Shaping a nanobody against the phosphorelay protein LuxU

The nanobody covered a mostly helical surface of Vibrio LuxU, where helices near the start of the chain met its far end and hydrophobic side chains lay among acidic ones. All structures and binding outcomes described here were computed predictions rather than measurements.

Target sequence: MKAVVNTDKIDELSRDIGEENLPMLFSIFIGELVDYAEALANGPTEQSEAEEQLKAISHSLKSSAASFGAERLCEFATRLDARYKTGEPINTDENRETMITCLHITKDEFIKLTE

Starting nanobody: QVQLQESGGGLVQAGGSLRLSCTTSGFTSLIVNASWFRQAPGEEREFVGRIKLLIGDTRYADSVKGRFTISRDNAKNTFYLQMNSLKTEDTAVYYCAARDISSRGTYWGQGTQVTVSS

Residues were numbered sequentially along each chain, without an antibody scheme. In the binder's first loop, CDR1, Leu30 rested against target Ser14, Glu19 and Leu22 and hydrogen-bonded through its backbone to Asp11, while binder Asn33 bonded to the backbone of target Glu115. In CDR2, Leu54 lay against target Phe26, Leu113 and Thr114, and Ile55 against Thr114. In CDR3, Arg99 bonded to the backbone of target Leu113, and Ile101 covered target Thr7 and Ile10. Framework Arg72 formed a salt bridge with target Glu19. Each candidate carried swaps in the binder and was compared with the reference, the best design up to that point.

The first candidate had isoleucine in place of Leu30, asparagine in place of Lys52 and serine in place of Asp57. It ranked worse and could not be placed reliably on the target. Lys52 had only grazed the target and Asp57 had made no lasting contact, so reshaping the well-packed Leu30 was the likeliest cause.

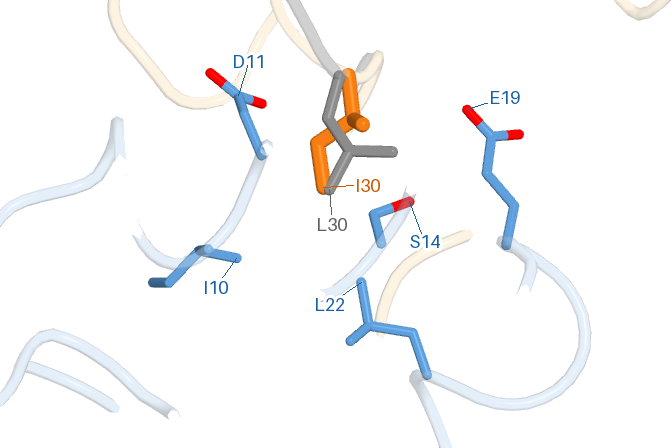
Isoleucine in place of Leu30 near target Asp11, Ser14, Glu19 and Leu22, with the old side chain gray, the new one orange and target residues blue. Throughout, dashed lines are the polar contacts of just the one model drawn; only those that persist from model to model count as bonds in the text.

Glycine in place of Ser29, serine in place of Arg99 and proline in place of Ile101 were predicted to impair binding severely. No dependable complex emerged. Serine probably lacked arginine's reach to the target backbone, and glycine and proline could each have altered a loop's shape.

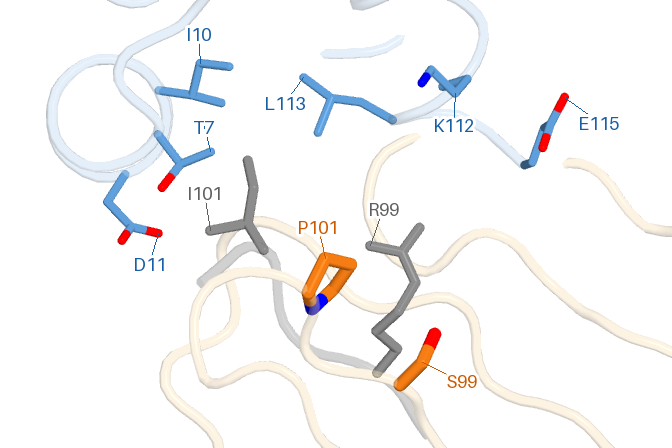
Proline in place of Ile101 and serine in place of Arg99, overlaid on the reference pose near target Thr7, Ile10 and Leu113.

With glycine in place of Ser29, isoleucine in place of Leu54 and leucine in place of Ile101, the next candidate ranked far worse. Its position on the target was uncertain. Leucine and isoleucine branch at different carbons, so the fit against target Phe26 or Ile10 may have changed even though hydrophobicity was preserved.

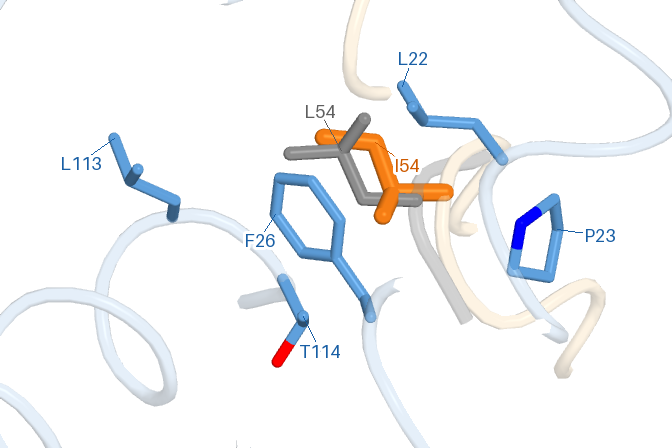
Isoleucine in place of Leu54, beside target Phe26, Leu113 and Thr114.

Tyrosine in place of Ile55, on its own, was computed to be highly unfavorable. Isoleucine had leaned on target Thr114, whereas the variant found no convincing placement, perhaps because the ring was too bulky.

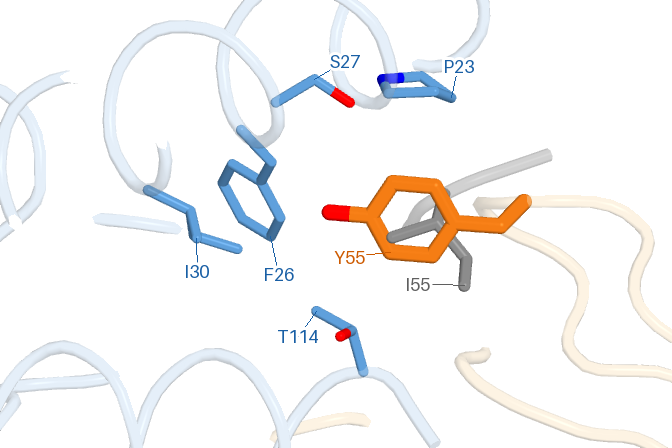
Tyrosine in place of Ile55, near target Pro23, Phe26 and Thr114.

A candidate with threonine in place of Ile101 was predicted to bind much more weakly. Its binding geometry was unresolved. Threonine kept the branching but was smaller and more polar, suggesting that target Thr7 and Ile10 needed a substantial hydrophobic partner.

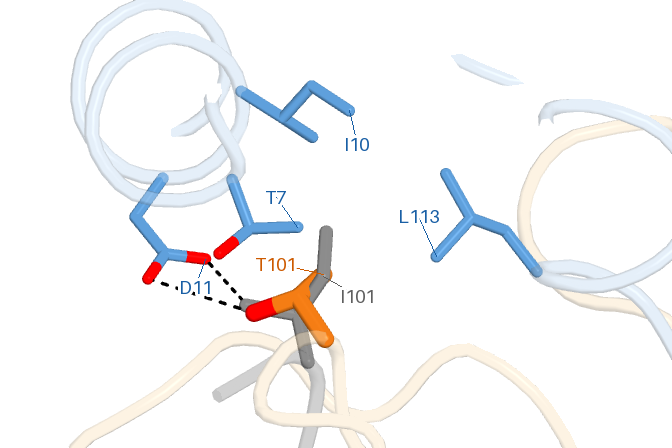
Threonine in place of Ile101, beside target Thr7 and Ile10.

Glutamine in place of Ile55 was far inferior by the score. The contact with target Thr114 gave way to an ill-defined complex. Taken with tyrosine, this pointed to a preference for a compact, nonpolar side chain here.

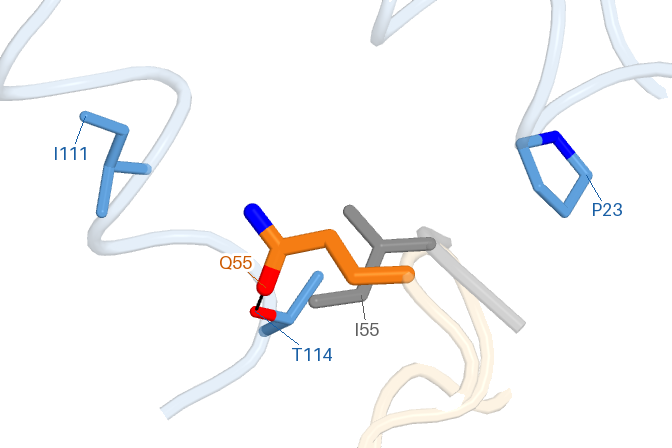
Glutamine in place of Ile55, near target Pro23, Ile111 and Thr114.

Arginine in place of Lys52, isoleucine in place of Leu54 and leucine in place of Ile101 together ranked far worse. The variant had no trustworthy placement. Lys52 had merely brushed target Thr114 and Glu115, so suspicion fell on the two hydrophobic swaps shared with the third candidate.

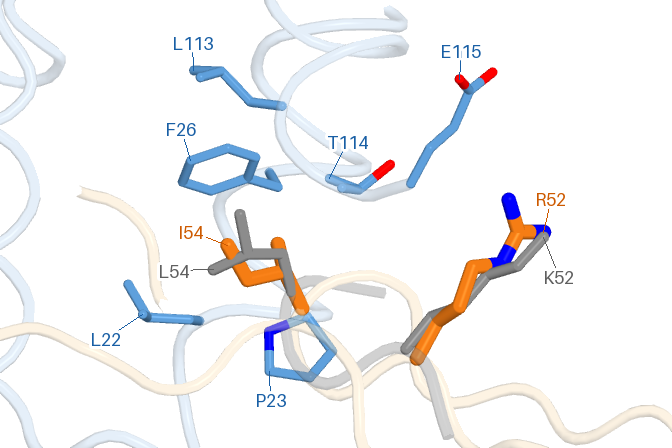
Isoleucine in place of Leu54 and arginine in place of Lys52, near target Phe26, Thr114 and Glu115.

Next came histidine in place of Asn33 and asparagine in place of both Ile101 and Ser102, a combination predicted to impair binding greatly. No clear binding mode remained. An amide facing target Ile10 probably shared threonine's drawback of polarity, although histidine might also have disturbed the bond to target Glu115.

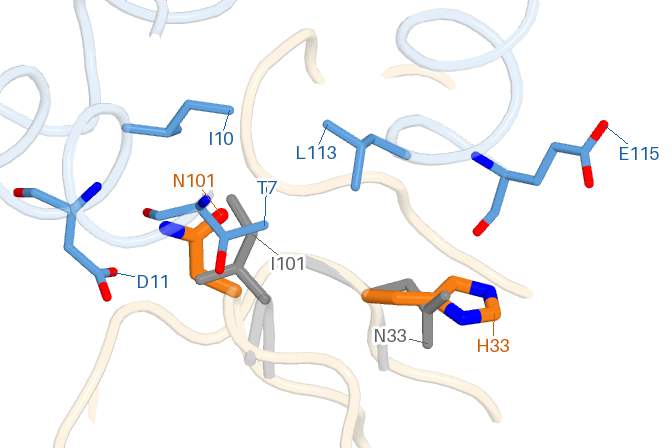
Asparagine in place of Ile101 and histidine in place of Asn33, overlaid on the reference pose near target Thr7, Ile10 and Glu115.

Valine in place of Ala34 ranked better, and this candidate became the reference. Neither residue at this CDR1 position touched the target consistently, so the contacts did not explain the gain.

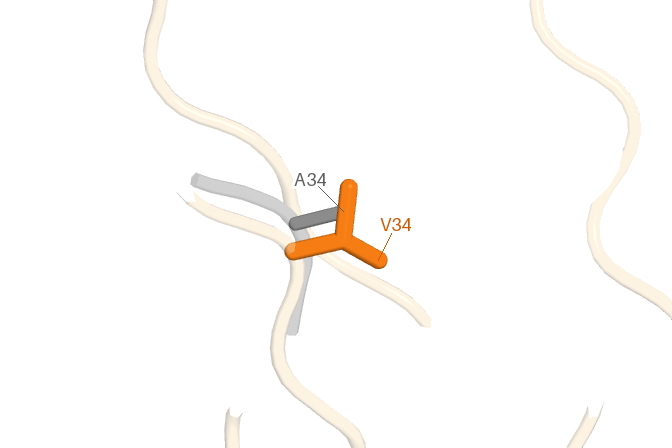
Valine in place of Ala34, with no target residue near enough to be drawn.

Threonine in place of Leu30, aspartate in place of Asn33 and isoleucine in place of Leu54 were computed to be very unfavorable. The nanobody could no longer be positioned with confidence. Both leucines had been packed against the target, and aspartate would have brought negative charge toward target Glu115, so any of the swaps could have contributed.

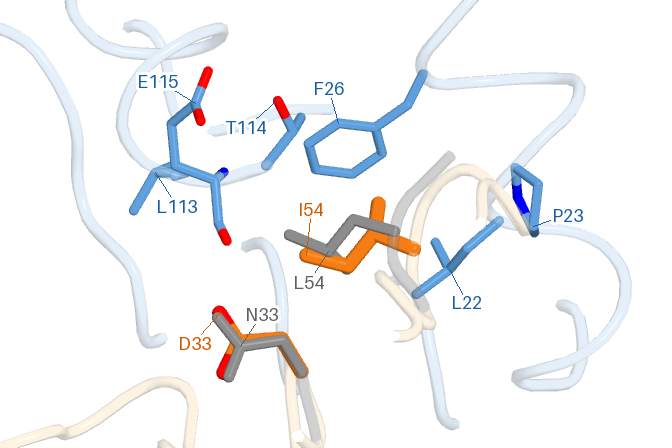
Isoleucine in place of Leu54 and aspartate in place of Asn33, overlaid on the reference pose near target Phe26, Leu113 and Glu115.

The candidate with asparagine in place of Leu53, isoleucine in place of Leu54 and valine in place of Ile101 ranked far worse. Its orientation was left in doubt. Leu53 had only skimmed target Glu19 and Pro23, which made poorer packing at binder positions 54 and 101 the more plausible cause.

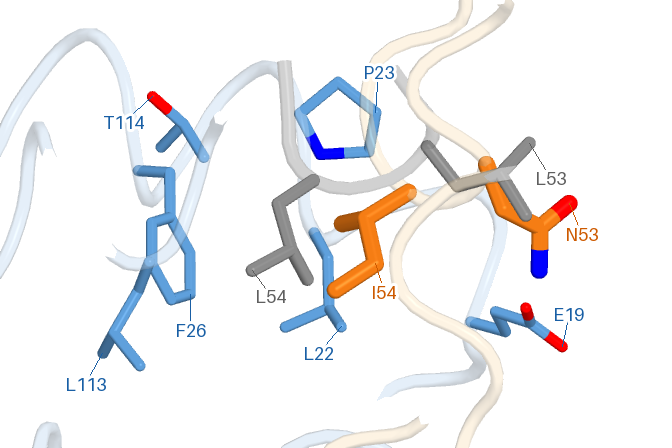
Isoleucine in place of Leu54 and asparagine in place of Leu53, overlaid on the reference pose near target Glu19, Pro23 and Phe26.

Tyrosine in place of Ile31, valine in place of Leu54 and leucine in place of Ile101 were predicted to weaken binding sharply. No reliable arrangement was found. Valine may have been too short to reach target Phe26, or tyrosine too large where Ile31 had lightly touched target Glu19.

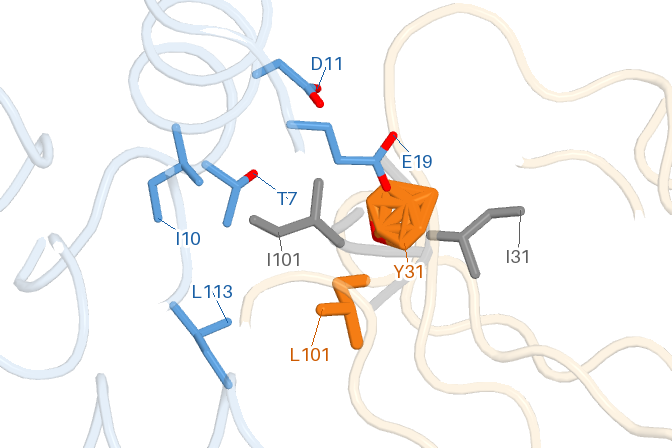
Leucine in place of Ile101 and tyrosine in place of Ile31, overlaid on the reference pose near target Thr7, Ile10 and Glu19.

With threonine in place of Asp57, lysine in place of Arg99 and glutamine in place of Ser102, the nanobody was predicted to bind more tightly. Serine had scarcely reached target Thr7. The longer glutamine, whose amide can both donate and accept hydrogen bonds, lay against Thr7 and bonded to its backbone and side chain, as well as to target Asp8 and Asp11. Elsewhere, binder Lys76 gained a salt bridge with target Glu20. Arg99 had already lost its steady contact in the reference, and neither position 99 nor 57 engaged the target consistently before or after. Glutamine seemed the main contributor, though it was not tested alone. All three swaps were carried forward.

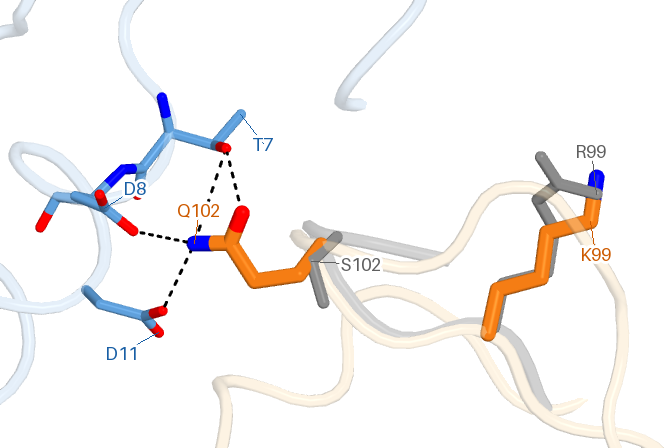
Glutamine in place of Ser102 and lysine in place of Arg99, with target Thr7, Asp8 and Asp11.

Arginine in place of Ser29, phenylalanine in place of Leu54 and threonine in place of Ile101 were far inferior by the score. The complex was poorly defined. The threonine had already been unfavorable alone. In addition, arginine removed a serine that by now hydrogen-bonded to target Asp11, and phenylalanine may have crowded target Phe26.

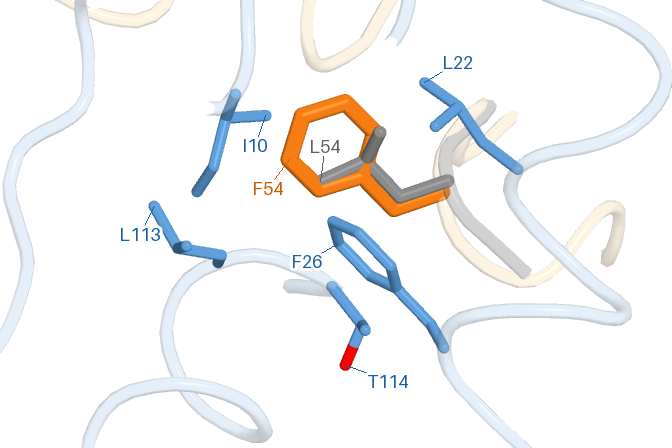
Phenylalanine in place of Leu54, among target Leu22, Phe26, Leu113 and Thr114.

Arginine in place of Asn33, arginine in place of Lys99 and leucine in place of Ile101 were predicted to improve binding, and all entered the reference. Arg33 kept the hydrogen bond to the backbone of target Glu115 and also lay against that residue. The restored Arg99 bonded to the same backbone, where lysine had made no lasting contact. Long, positive side chains plausibly suited this acidic end of the target. Leu101 still covered target Thr7 and Ile10, hinting that earlier candidates containing it had suffered more from their other swaps, which always included position 54.

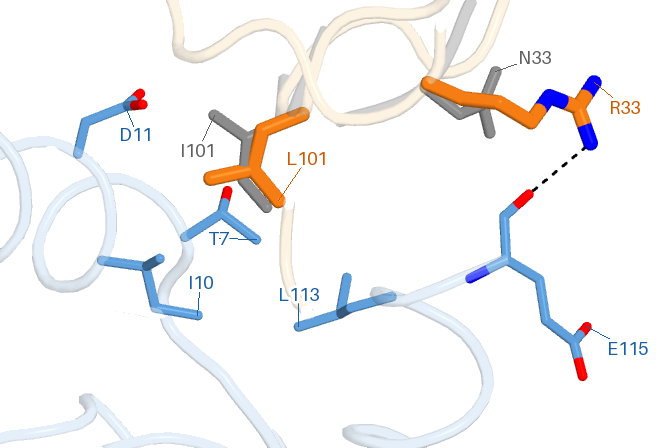
Leucine in place of Ile101 and arginine in place of Asn33, with target Thr7, Ile10 and Glu115.

Threonine in place of Arg99 ranked far worse. The short side chain lost the hydrogen bond to target Glu115 and found no other partner. Binder Lys52 settled against Glu115 but evidently did not compensate, which suggested that arginine's reach and hydrogen bonding mattered.

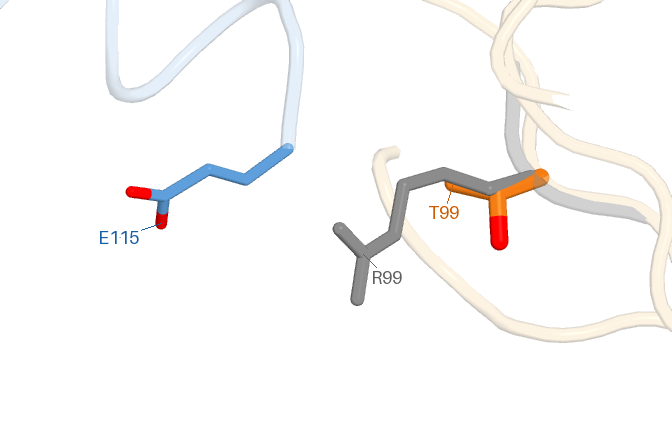
Threonine in place of Arg99, near target Glu115.

Asparagine in place of Arg33, arginine in place of Lys52 and serine in place of Gln102 were computed to be unfavorable. Asn33 retained the bond to target Glu115 but not the packing, which Arg52 now supplied, and binder Arg99 lost its bond there. Serine gave up glutamine's whole network with target Thr7, Asp8 and Asp11. Losses at either site could have accounted for the result.

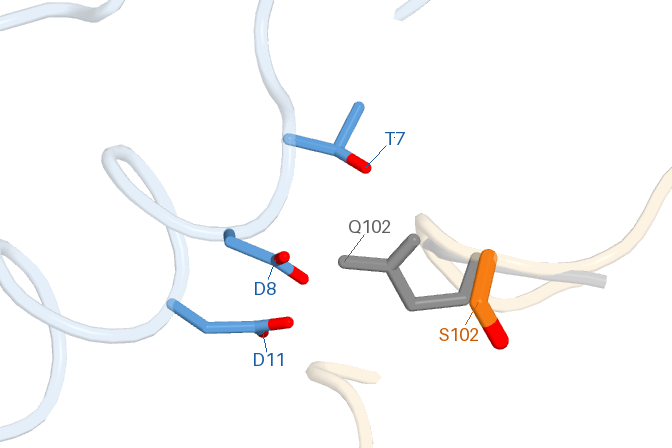
Serine in place of Gln102, near target Thr7, Asp8 and Asp11.

With arginine in place of Gln102, the candidate was predicted to bind more weakly. Despite the nearby target aspartates, arginine only grazed Thr7 and reproduced none of glutamine's hydrogen bonds. Binder Arg99 also shifted from the backbone of target Glu115 to that of Leu113. Geometry appeared to matter more than opposite charge at position 102.

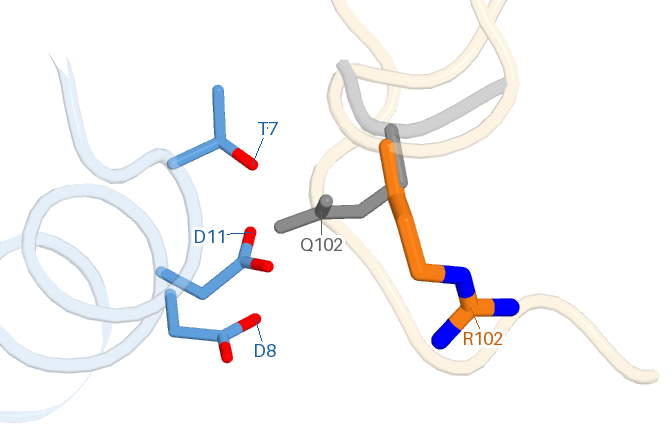
Arginine in place of Gln102, near target Thr7, Asp8 and Asp11.

Aspartate in place of Leu54 was predicted to impair binding drastically. No credible bound structure resulted, probably because a short, charged side chain was costly to bury where leucine had met target Phe26, Leu113 and Thr114.

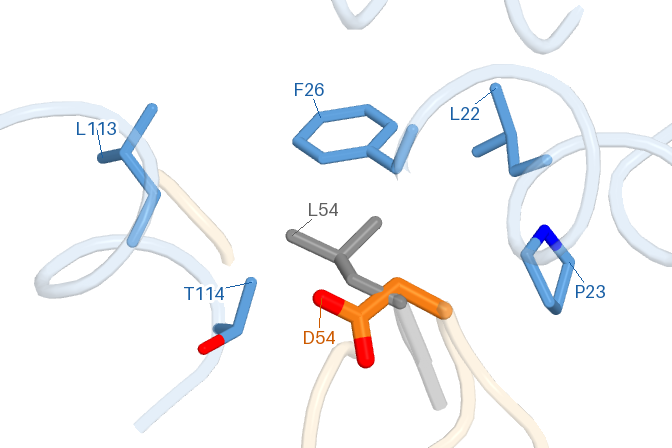
Aspartate in place of Leu54, overlaid on the reference pose near target Phe26, Leu113 and Thr114.

The best design overall was the fifteenth candidate, which differed from the start by Arg33, Val34, Thr57, Leu101 and Gln102. It ranked far better than the starting nanobody, and its interface was predicted with moderate confidence.

Final nanobody: QVQLQESGGGLVQAGGSLRLSCTTSGFTSLIVRVSWFRQAPGEEREFVGRIKLLIGTTRYADSVKGRFTISRDNAKNTFYLQMNSLKTEDTAVYYCAARDLQSRGTYWGQGTQVTVSS

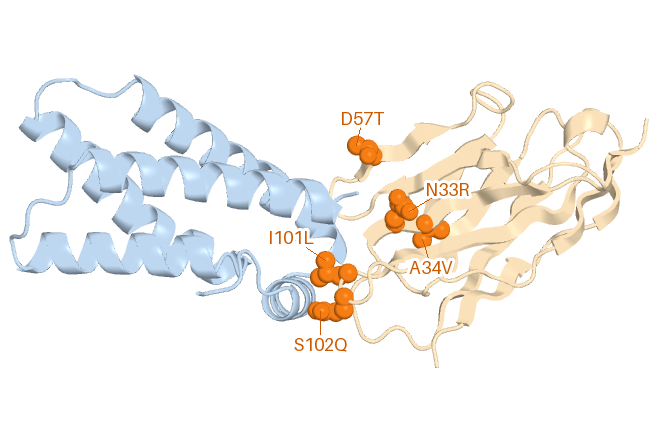
The whole final complex, with the target pale blue, the binder pale orange and side chains that differ from the start as orange spheres.

The predictions favored a binder with aliphatic side chains at the heart of the interface: leucine at 30 against target Leu22, leucine at 54 against target Phe26 and Leu113, isoleucine at 55 against target Thr114, and leucine or isoleucine at 101 against target Thr7 and Ile10. Around these they favored glutamine at 102 for target Thr7, Asp8 and Asp11, and arginine at 99 for target Glu115, with less direct evidence for arginine at 33. Binder Ser29, Arg72 and Arg104 added polar links to target Asp11, Glu19 and the backbone of Lys112 and Leu113, respectively, and valine at 34 helped without steady contact. The swaps to avoid, by these predictions, were aspartate at 54, tyrosine or glutamine at 55, threonine at 99 or 101, and arginine at 102. Even hydrophobic replacements for Leu54 warranted caution, since every candidate carrying one ranked far worse, although always alongside other swaps.